The target is methylated-DNA--protein-cysteine methyltransferase from Alphaproteobacteria.

Target sequence: MLTTATLPSPIGPITLVLRGDTIVICEFADRAARVAKQLETFFPDEETQDGAAPGPIVQAFEAYFSGDRDALDSLDTDPLGTDYERKVWQALRGVPAGNTTSYGAMAKELGSSPRAIGRANGRNPVCLIHPCHRVIGADGSLTGYAGGLDRKEWLLRHEGAMLAL

Starting minibinder sequence: SYYYYYYYYYDDEEEESLEAVFKLLYKFYDEAYEKGLTKEELAEIVFNNLSPKSQKYFKSDPKKLRIFLYVVNLFINTKEVLKEQQ

Backbone model:
């Protein structure tokens, strides 16, 4: 049994899908097709129900958006994908709020290519907590983000990786 | 070079069909809510207003129809959360 919950945020509602206290999907709600495809691919026979996220998870998101930039770091996740994809997504958790990395730097770290890193980032089913928004071009360009470049910029400014206006 | 988050639509037909679903949801949700329609009634209205090509796409495979229904349900839940925060 999976629980689907919706949380508010300053940059639009967020959909969480949970098995117990473990987050298997975190996505902006206007990207519902990405959620649906992830559910159909990895949980085709599992029922989903609408419900509330556990209180500690709600509090972590509230704290994160209120300025506690590390508040999501301890949340339990299980992003499903290939072994390579999970390796990339786990490496993302090593990029702290207020910092960025590049596709090339991650490729070097993982023995991979920048294009393969970019593809894995685009498939990240648990955004924010696996912080794919912190991966940018070597020239500082934002390049892309599944939630949209306006959100990527907002998150980086919120975390102190870019100057607030 | 450009490194993109890959938008996860596998082909043009899927992307076009899901984009149409979102456009119809944005078009009809407020009226459906005012009239007290169920999730199933709104899903039926949205489906019936899709092009014949998109209707065929979603009906071609039970998996695709489930994706359509998930998208409608997630959209409605998002709107309900937003209304509760007013």
């Amino acid at each position: 049994m999976l629980t689907t919950a919706t949380l508010p945020s300053p940059i639009g509602p967020i959909t969480l899908v949970l098995r117990g206290d473990t987050i298997v999907i975190c996505e902006f709600a206007d990207r519902a097709a990405r959620v649906a495809k992830q559910l159909e691919t990895f949980f085709p026979d599992e029922e989903t129900q609408d419900g509330a996220a556990p209180g500690p998870i709600v509090q972590a998101f509230e704290a994160y958006f209120s300025g506690d930039r590390d508040a999501l770091d301890s949340l339990d996740t299980d992003p499903l994908g290939t072994d390579y994809e999970r390796k990339v997504w786990q490496a993302l958790r090593g990029v702290p709020a207020g910092n960025t990395t590049s596709y090339g730097a991650m490729a070097k770290e993982l023995g991979s290519s920048p294009r393969a890193i970019g593809r894995a980032n685009g498939r990240n089913p648990v955004c924010l907590i696996h912080p794919c928004h912190r991966v940018i071009g070597a020239d500082g360009s934002l390049t892309g983000y599944a939630g949209g470049l306006d959100r990527k910029e907002w998150l980086l400014r919120h975390e102190g990786a870019m100057l607030a206006l | 070079s450009y490194y993109y988050y890959y938008y996860y639509y596998y082909d043009d037909e899927e992307e076009e069909s899901l984009e149409a679903v979102f456009k119809l949801l944005y078009k009809f949700y407020d009226e459906a809510y005012e009239k007290g329609l169920t999730k199933e009634e709104l899903a039926e209205i949205v489906f019936n207003n899709l092009s014949p090509k998109s209707q065929k796409y979603f009906k071609s495979d039970p998996k695709k129809l489930r994706i359509f229904l998930y998208v409608v349900n997630l959209f409605i839940n998002t709107k309900e959360v937003l209304k509760e925060q007013q």

All structures and binding effects described here are computed rather than measured, and the predictions may be mistaken.

## Round 1: K63L

K63L, in the binder's fourth helix, is expected to reduce affinity. It exchanges a positive charge for a hydrophobic side chain, but neither version has a reliable placement on the target, so no contact accounts for the decline. The starting sequence remains the working design.

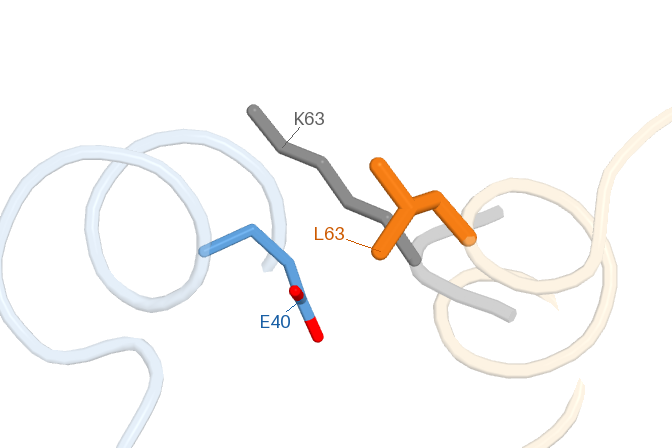
K63L near target E40, with the old side chain in gray, the new one in orange and the target in blue. Each close-up shows one of several predicted models, with close polar atoms joined by dashes; the description keeps to bonds found in a majority of the models.

## Round 2: E14Q

With E14Q, predicted affinity decreases. The substitution removes a negative charge from the binder's first helix while preserving the side chain's size. The binding geometry is uncertain before and after, leaving the cause open, and E14 stays.

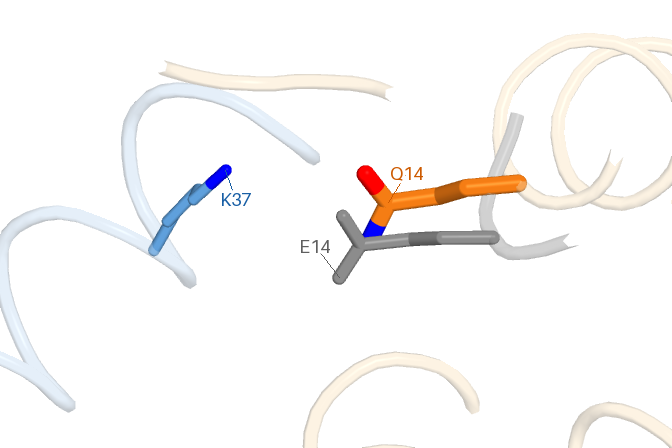
E14Q shown with target K37.

## Round 3: L18F+I76V

L18F+I76V leaves predicted affinity essentially unchanged. One hydrophobic residue grows in the first helix and another shrinks in the fourth, yet the model still cannot position the binder with confidence. Neither substitution is kept.

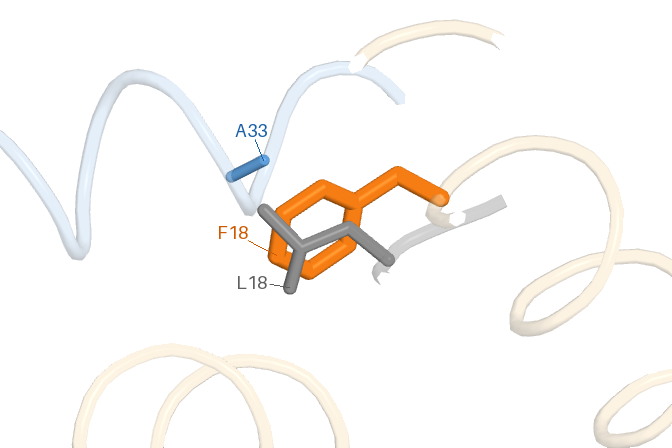
L18F shown with target A33.

## Round 4: V71S

The V71S variant is less likely to bind, by the model. Serine is more polar than valine and offers less surface for burial in the fourth helix, although without a dependable complex the loss cannot be traced to the interface. Valine is retained.

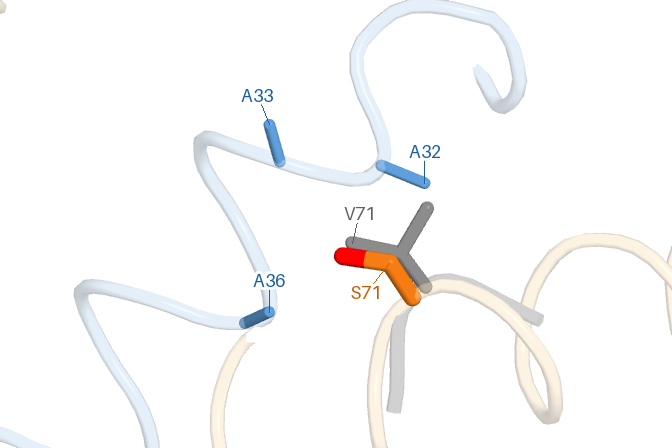
V71S shown with target A32, A33 and A36.

## Round 5: V81I

V81I lowers predicted affinity. It adds a single carbon to a branched side chain near the end of the fourth helix. The docking remains unresolved and offers no explanation, and the substitution is discarded.

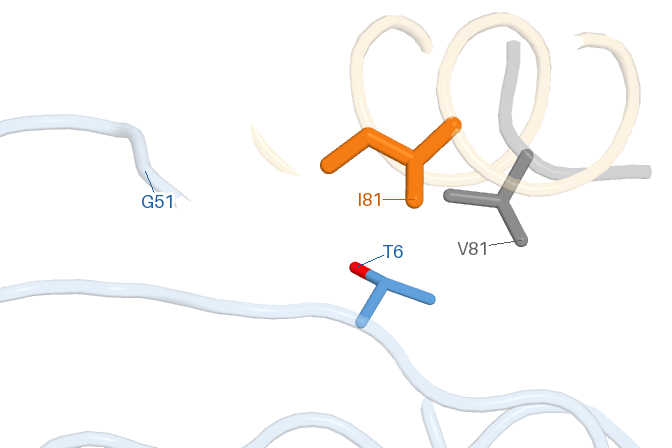
V81I shown with target T6 and G51.

## Round 6: Y4F+V71D

Together, Y4F+V71D are expected to reduce affinity. The binder's N-terminal loop loses a hydroxyl group and its fourth helix gains a charge. Both polar replacements of V71 have now appeared in poorer variants, but the second substitution and the uncertain geometry prevent a firm attribution. The pair is dropped.

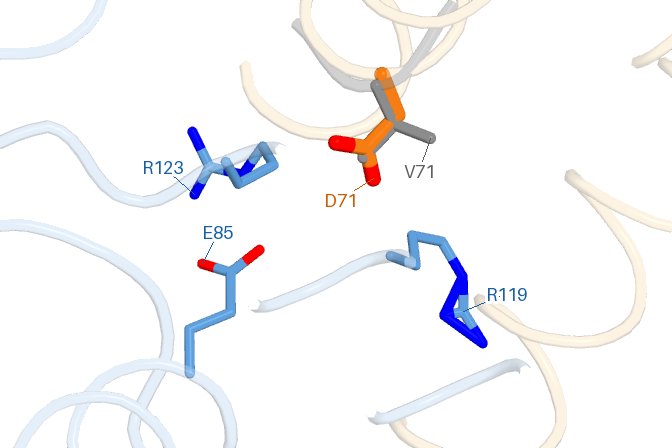
V71D with target E85, R119 and R123, the old binder superimposed on the new pose.

## Round 7: Y4D+L18F

Predicted affinity holds about level with Y4D+L18F. Trading an aromatic ring for an acid in the loop, while adding a ring to the first helix, still yields no trustworthy arrangement of the two chains. The working design is still the starting sequence.

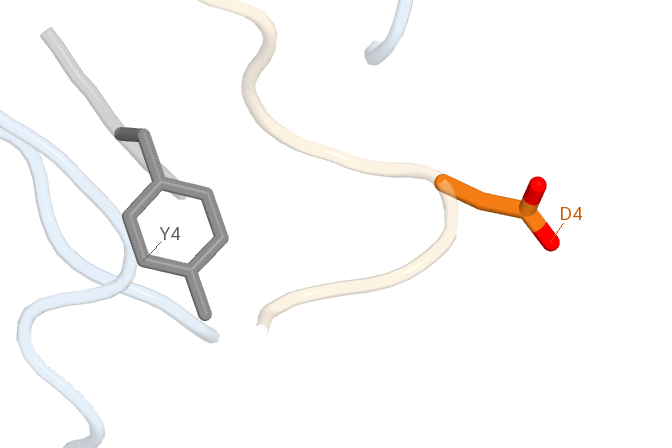
Y4D, with the old binder superimposed on the new pose and no target residue near enough to draw.

## Round 8: Y8N

Y8N is expected to enhance affinity and enters the working design. The binder previously had no settled position, and the new asparagine makes no persistent contact with the target. The benefit may therefore be indirect: a small polar residue could let this tyrosine-rich loop adopt a more suitable shape.

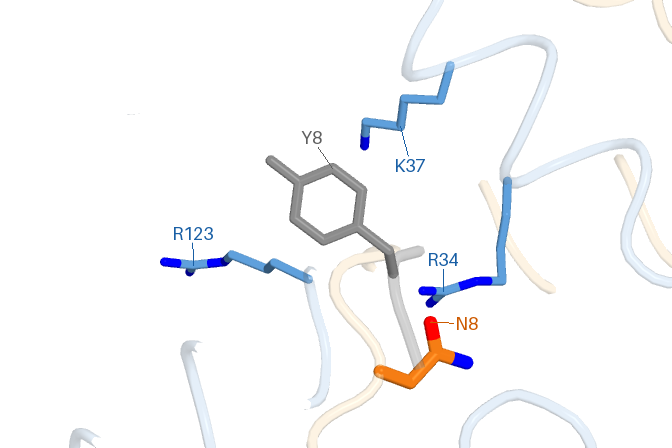
Y8N shown with target R34, K37 and R123.

## Round 9: V81F

With V81F, predicted affinity increases sharply, and the substitution is carried forward. Valine touches only target T6, whereas phenylalanine lies against T6, L7, P8 and P13, where a target strand leads into a loop. Leucine and proline present nonpolar surfaces well suited to an aromatic ring. Since isoleucine did not help in round 5, albeit before Y8N, the ring's reach and flat shape probably matter beyond hydrophobicity alone.

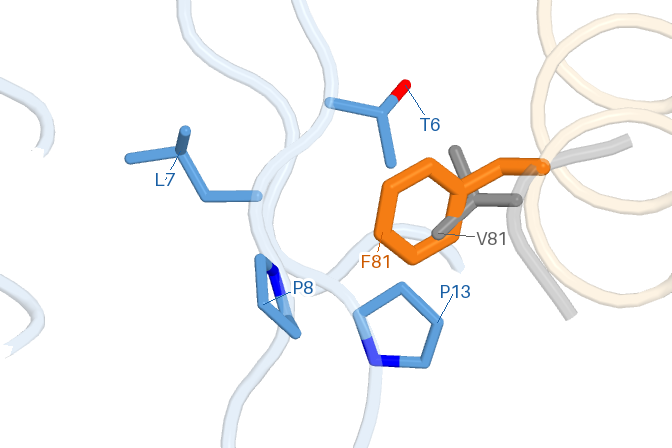
V81F shown with target T6, L7, P8 and P13.

## Round 10: T78I

T78I makes no appreciable difference to predicted affinity. In the fourth helix, threonine rests against target P13 and A29, while isoleucine keeps only A29; binder R66 also loses its packing against target E40. Greater hydrophobicity brings no evident return here, and T78 stays.

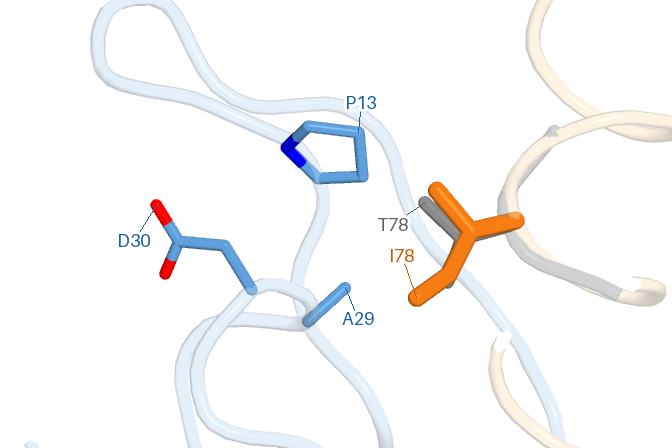
T78I shown with target P13, A29 and D30.

## Round 11: Y6D+Y70H

Y6D+Y70H makes the binder more likely to bind, by the model, and both substitutions are adopted. In the loop, a tyrosine that only grazed target G118 becomes an aspartate that forms a salt bridge with target R34. In the fourth helix, the smaller histidine preserves tyrosine's contacts with target A36 and L39, and binder L74 now reaches A36. Charge pairing and a closer helix fit are both plausible causes, and this round cannot separate them.

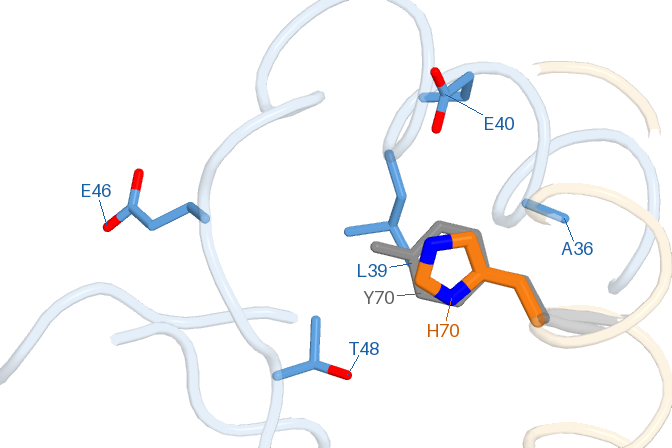
Y70H shown with target A36, L39, E40, E46 and T48.

## Round 12: Y10F+D11T

Predicted affinity increases with Y10F+D11T, which joins the working design. Binder Y10 lies against target A33 and K37 and hydrogen-bonds to the backbone of R34. Phenylalanine gives up that bond but packs against all three, suggesting that the hydroxyl is dispensable. Binder position 11 has no lasting contact as either residue.

Elsewhere, binder Y5 settles against target G144 and Y145 and hydrogen-bonds to the A146 backbone, while binder V71 loses contact with target A33. The loop may be better seated, though neither substitution can be credited alone.

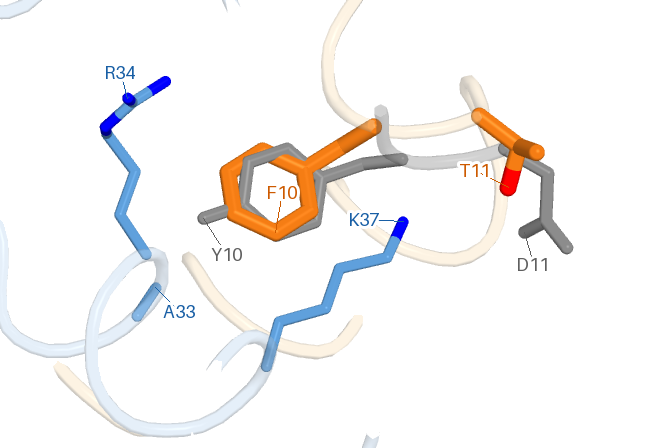
Y10F+D11T shown with target A33, R34 and K37.

## Round 13: Y4Q+N73K

Y4Q+N73K has little effect on predicted affinity and is not retained. Binder Y4 contacts target Y103, P114 and R115 and shares a backbone hydrogen bond with G118; glutamine touches only T143. Binder Y5 also loses its bond to target A146. In the fourth helix, N73's hydrogen bond to target D50 gives way to bonds from lysine to target T48, including its backbone. These exchanges may offset one another, or each may matter little.

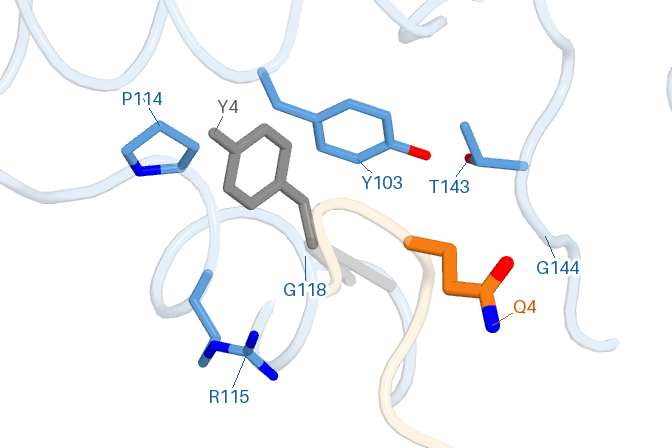
Y4Q shown with target Y103, P114, R115, G118, T143 and G144.

## Round 14: D30E+N73H

After D30E+N73H, the binder is about as likely to bind as before, by the model. Binder position 30, in the first helix, makes no sustained contact with either acid. Histidine at 73 maintains the hydrogen bond to target D50 and also packs against it, while binder L18 and V71 pick up target A33. The added contacts bring no clear advantage, and the working design stands.

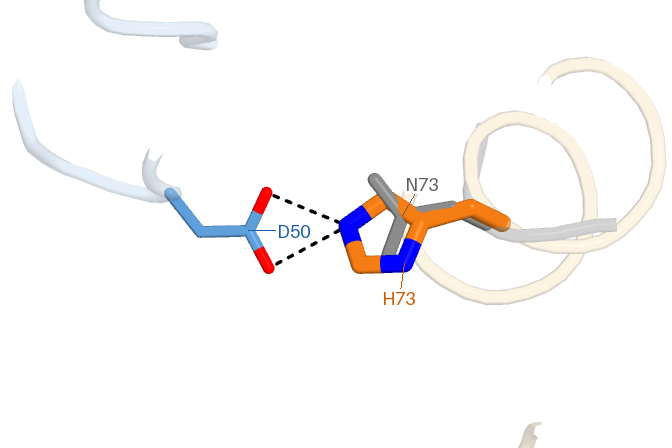
N73H shown with target D50.

## Round 15: F10D+I67F

F10D+I67F is expected to reduce affinity. Aspartate at binder position 10 forms a salt bridge with target K37 but surrenders the ring's packing on A33, R34 and K37. In the fourth helix, phenylalanine at 67 keeps isoleucine's contacts with target A36 and K37 but loses E40.

Binder R66 gains hydrogen bonds to the target backbone at P44 and E46, while binder Y4, Y5 and Y9 lose their links to target Y103, A146 and R34, respectively. The new polar interactions apparently do not repay the lost packing, although either substitution could be responsible. Both are rejected.

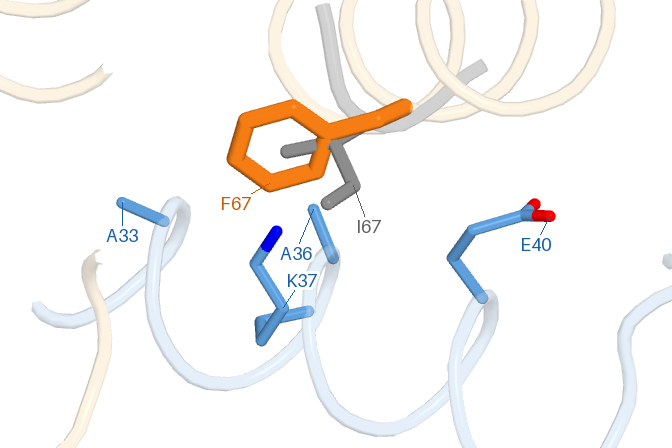
I67F shown with target A33, A36, K37 and E40.

## Round 16: N73L+F81E

Predicted affinity decreases steeply with N73L+F81E, and neither is kept. Glutamate at binder position 81 retains only target T6 from the patch that phenylalanine covered, and brings a negative charge close to target D50. Leucine at 73 cannot supply asparagine's side-chain hydrogen bond to D50.

Binder K39 also loses its salt bridge to D50, and binder N77 now merely touches that residue instead of hydrogen-bonding to it. New contacts from binder L18 and V71 to target A33 do not compensate. Round 9 suggests that losing the ring is costly, but the disruption around D50 may contribute as well.

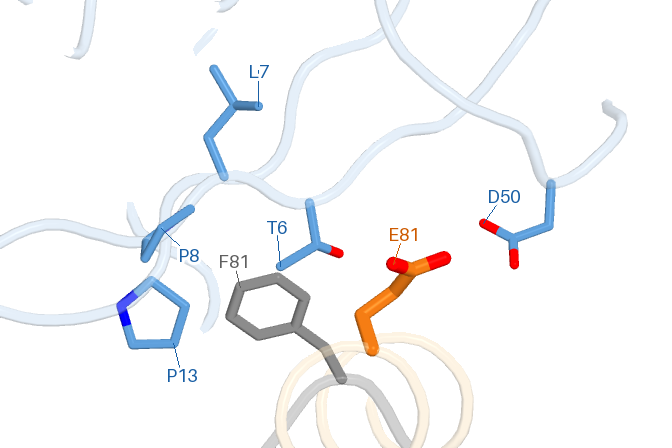
F81E shown with target T6, L7, P8, P13 and D50.

## Round 17: Y4Q

On its own, Y4Q leaves predicted affinity much the same and is not adopted. Glutamine keeps none of tyrosine's contacts with target Y103, P114, R115 and G118, and binder Y5 loses its interactions with target Y145 and A146. Meanwhile, binder D6 regains the salt bridge to target R34 seen in round 11. The loop seems able to exchange one set of contacts for another, so Y4 may matter less than its extensive packing implies.

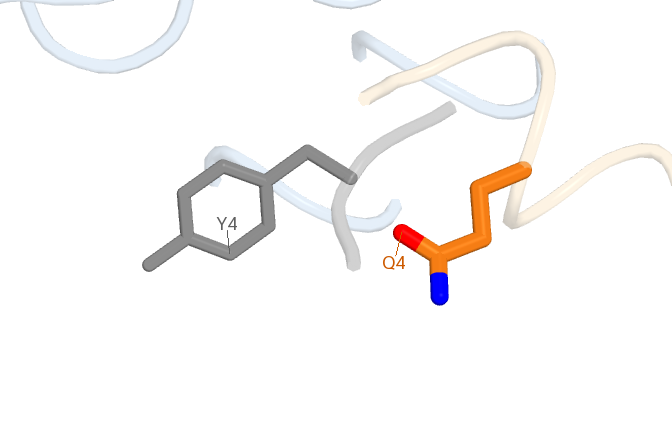
Y4Q, with the old binder superimposed on the new pose and no target residue within drawing range.

## The final design and the target's preferences

The best design is the one reached in round 12, carrying Y6D+Y8N+Y10F+D11T+Y70H+V81F. It is far more likely to bind than the starting sequence, by the model, and its interface is predicted with confidence.

Final sequence: SYYYYDYNYFTDEEEESLEAVFKLLYKFYDEAYEKGLTKEELAEIVFNNLSPKSQKYFKSDPKKLRIFLHVVNLFINTKEFLKEQQ

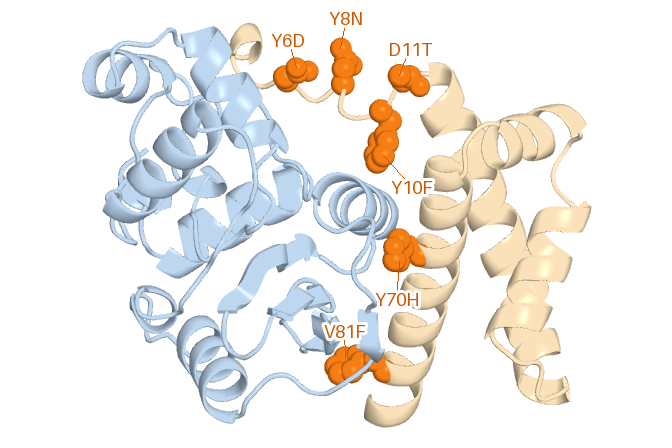
The final complex, with the target in pale blue, the binder in pale orange and side chains that differ from the start as orange spheres.

Above all, the predictions favor an aromatic ring at binder position 81, covering target T6, L7, P8 and P13, with binder L82 also meeting P13. Beside this patch, target D50 is best given hydrogen-bond donors or a positive charge, supplied by binder N73, N77 and K39. Histidine or lysine appears tolerable at position 73.

Along the target helix spanning A32 to E40, the predictions favor nonpolar or ring side chains, as at binder F10, F22, I67, H70 and L74. Complementary charges border them, with binder E14 pairing with target K37 and binder R66 with target E40. In the binder's loop, a small polar residue is preferred to tyrosine at position 8, while Y4 appears replaceable.

The changes to avoid, with the caution that each was tested in a pair, are an acid at position 81, removal of the donor at 73, and exchange of the ring at 10 for a charge. Extra bulk or hydrophobicity at positions 67 and 78 shows no predicted benefit.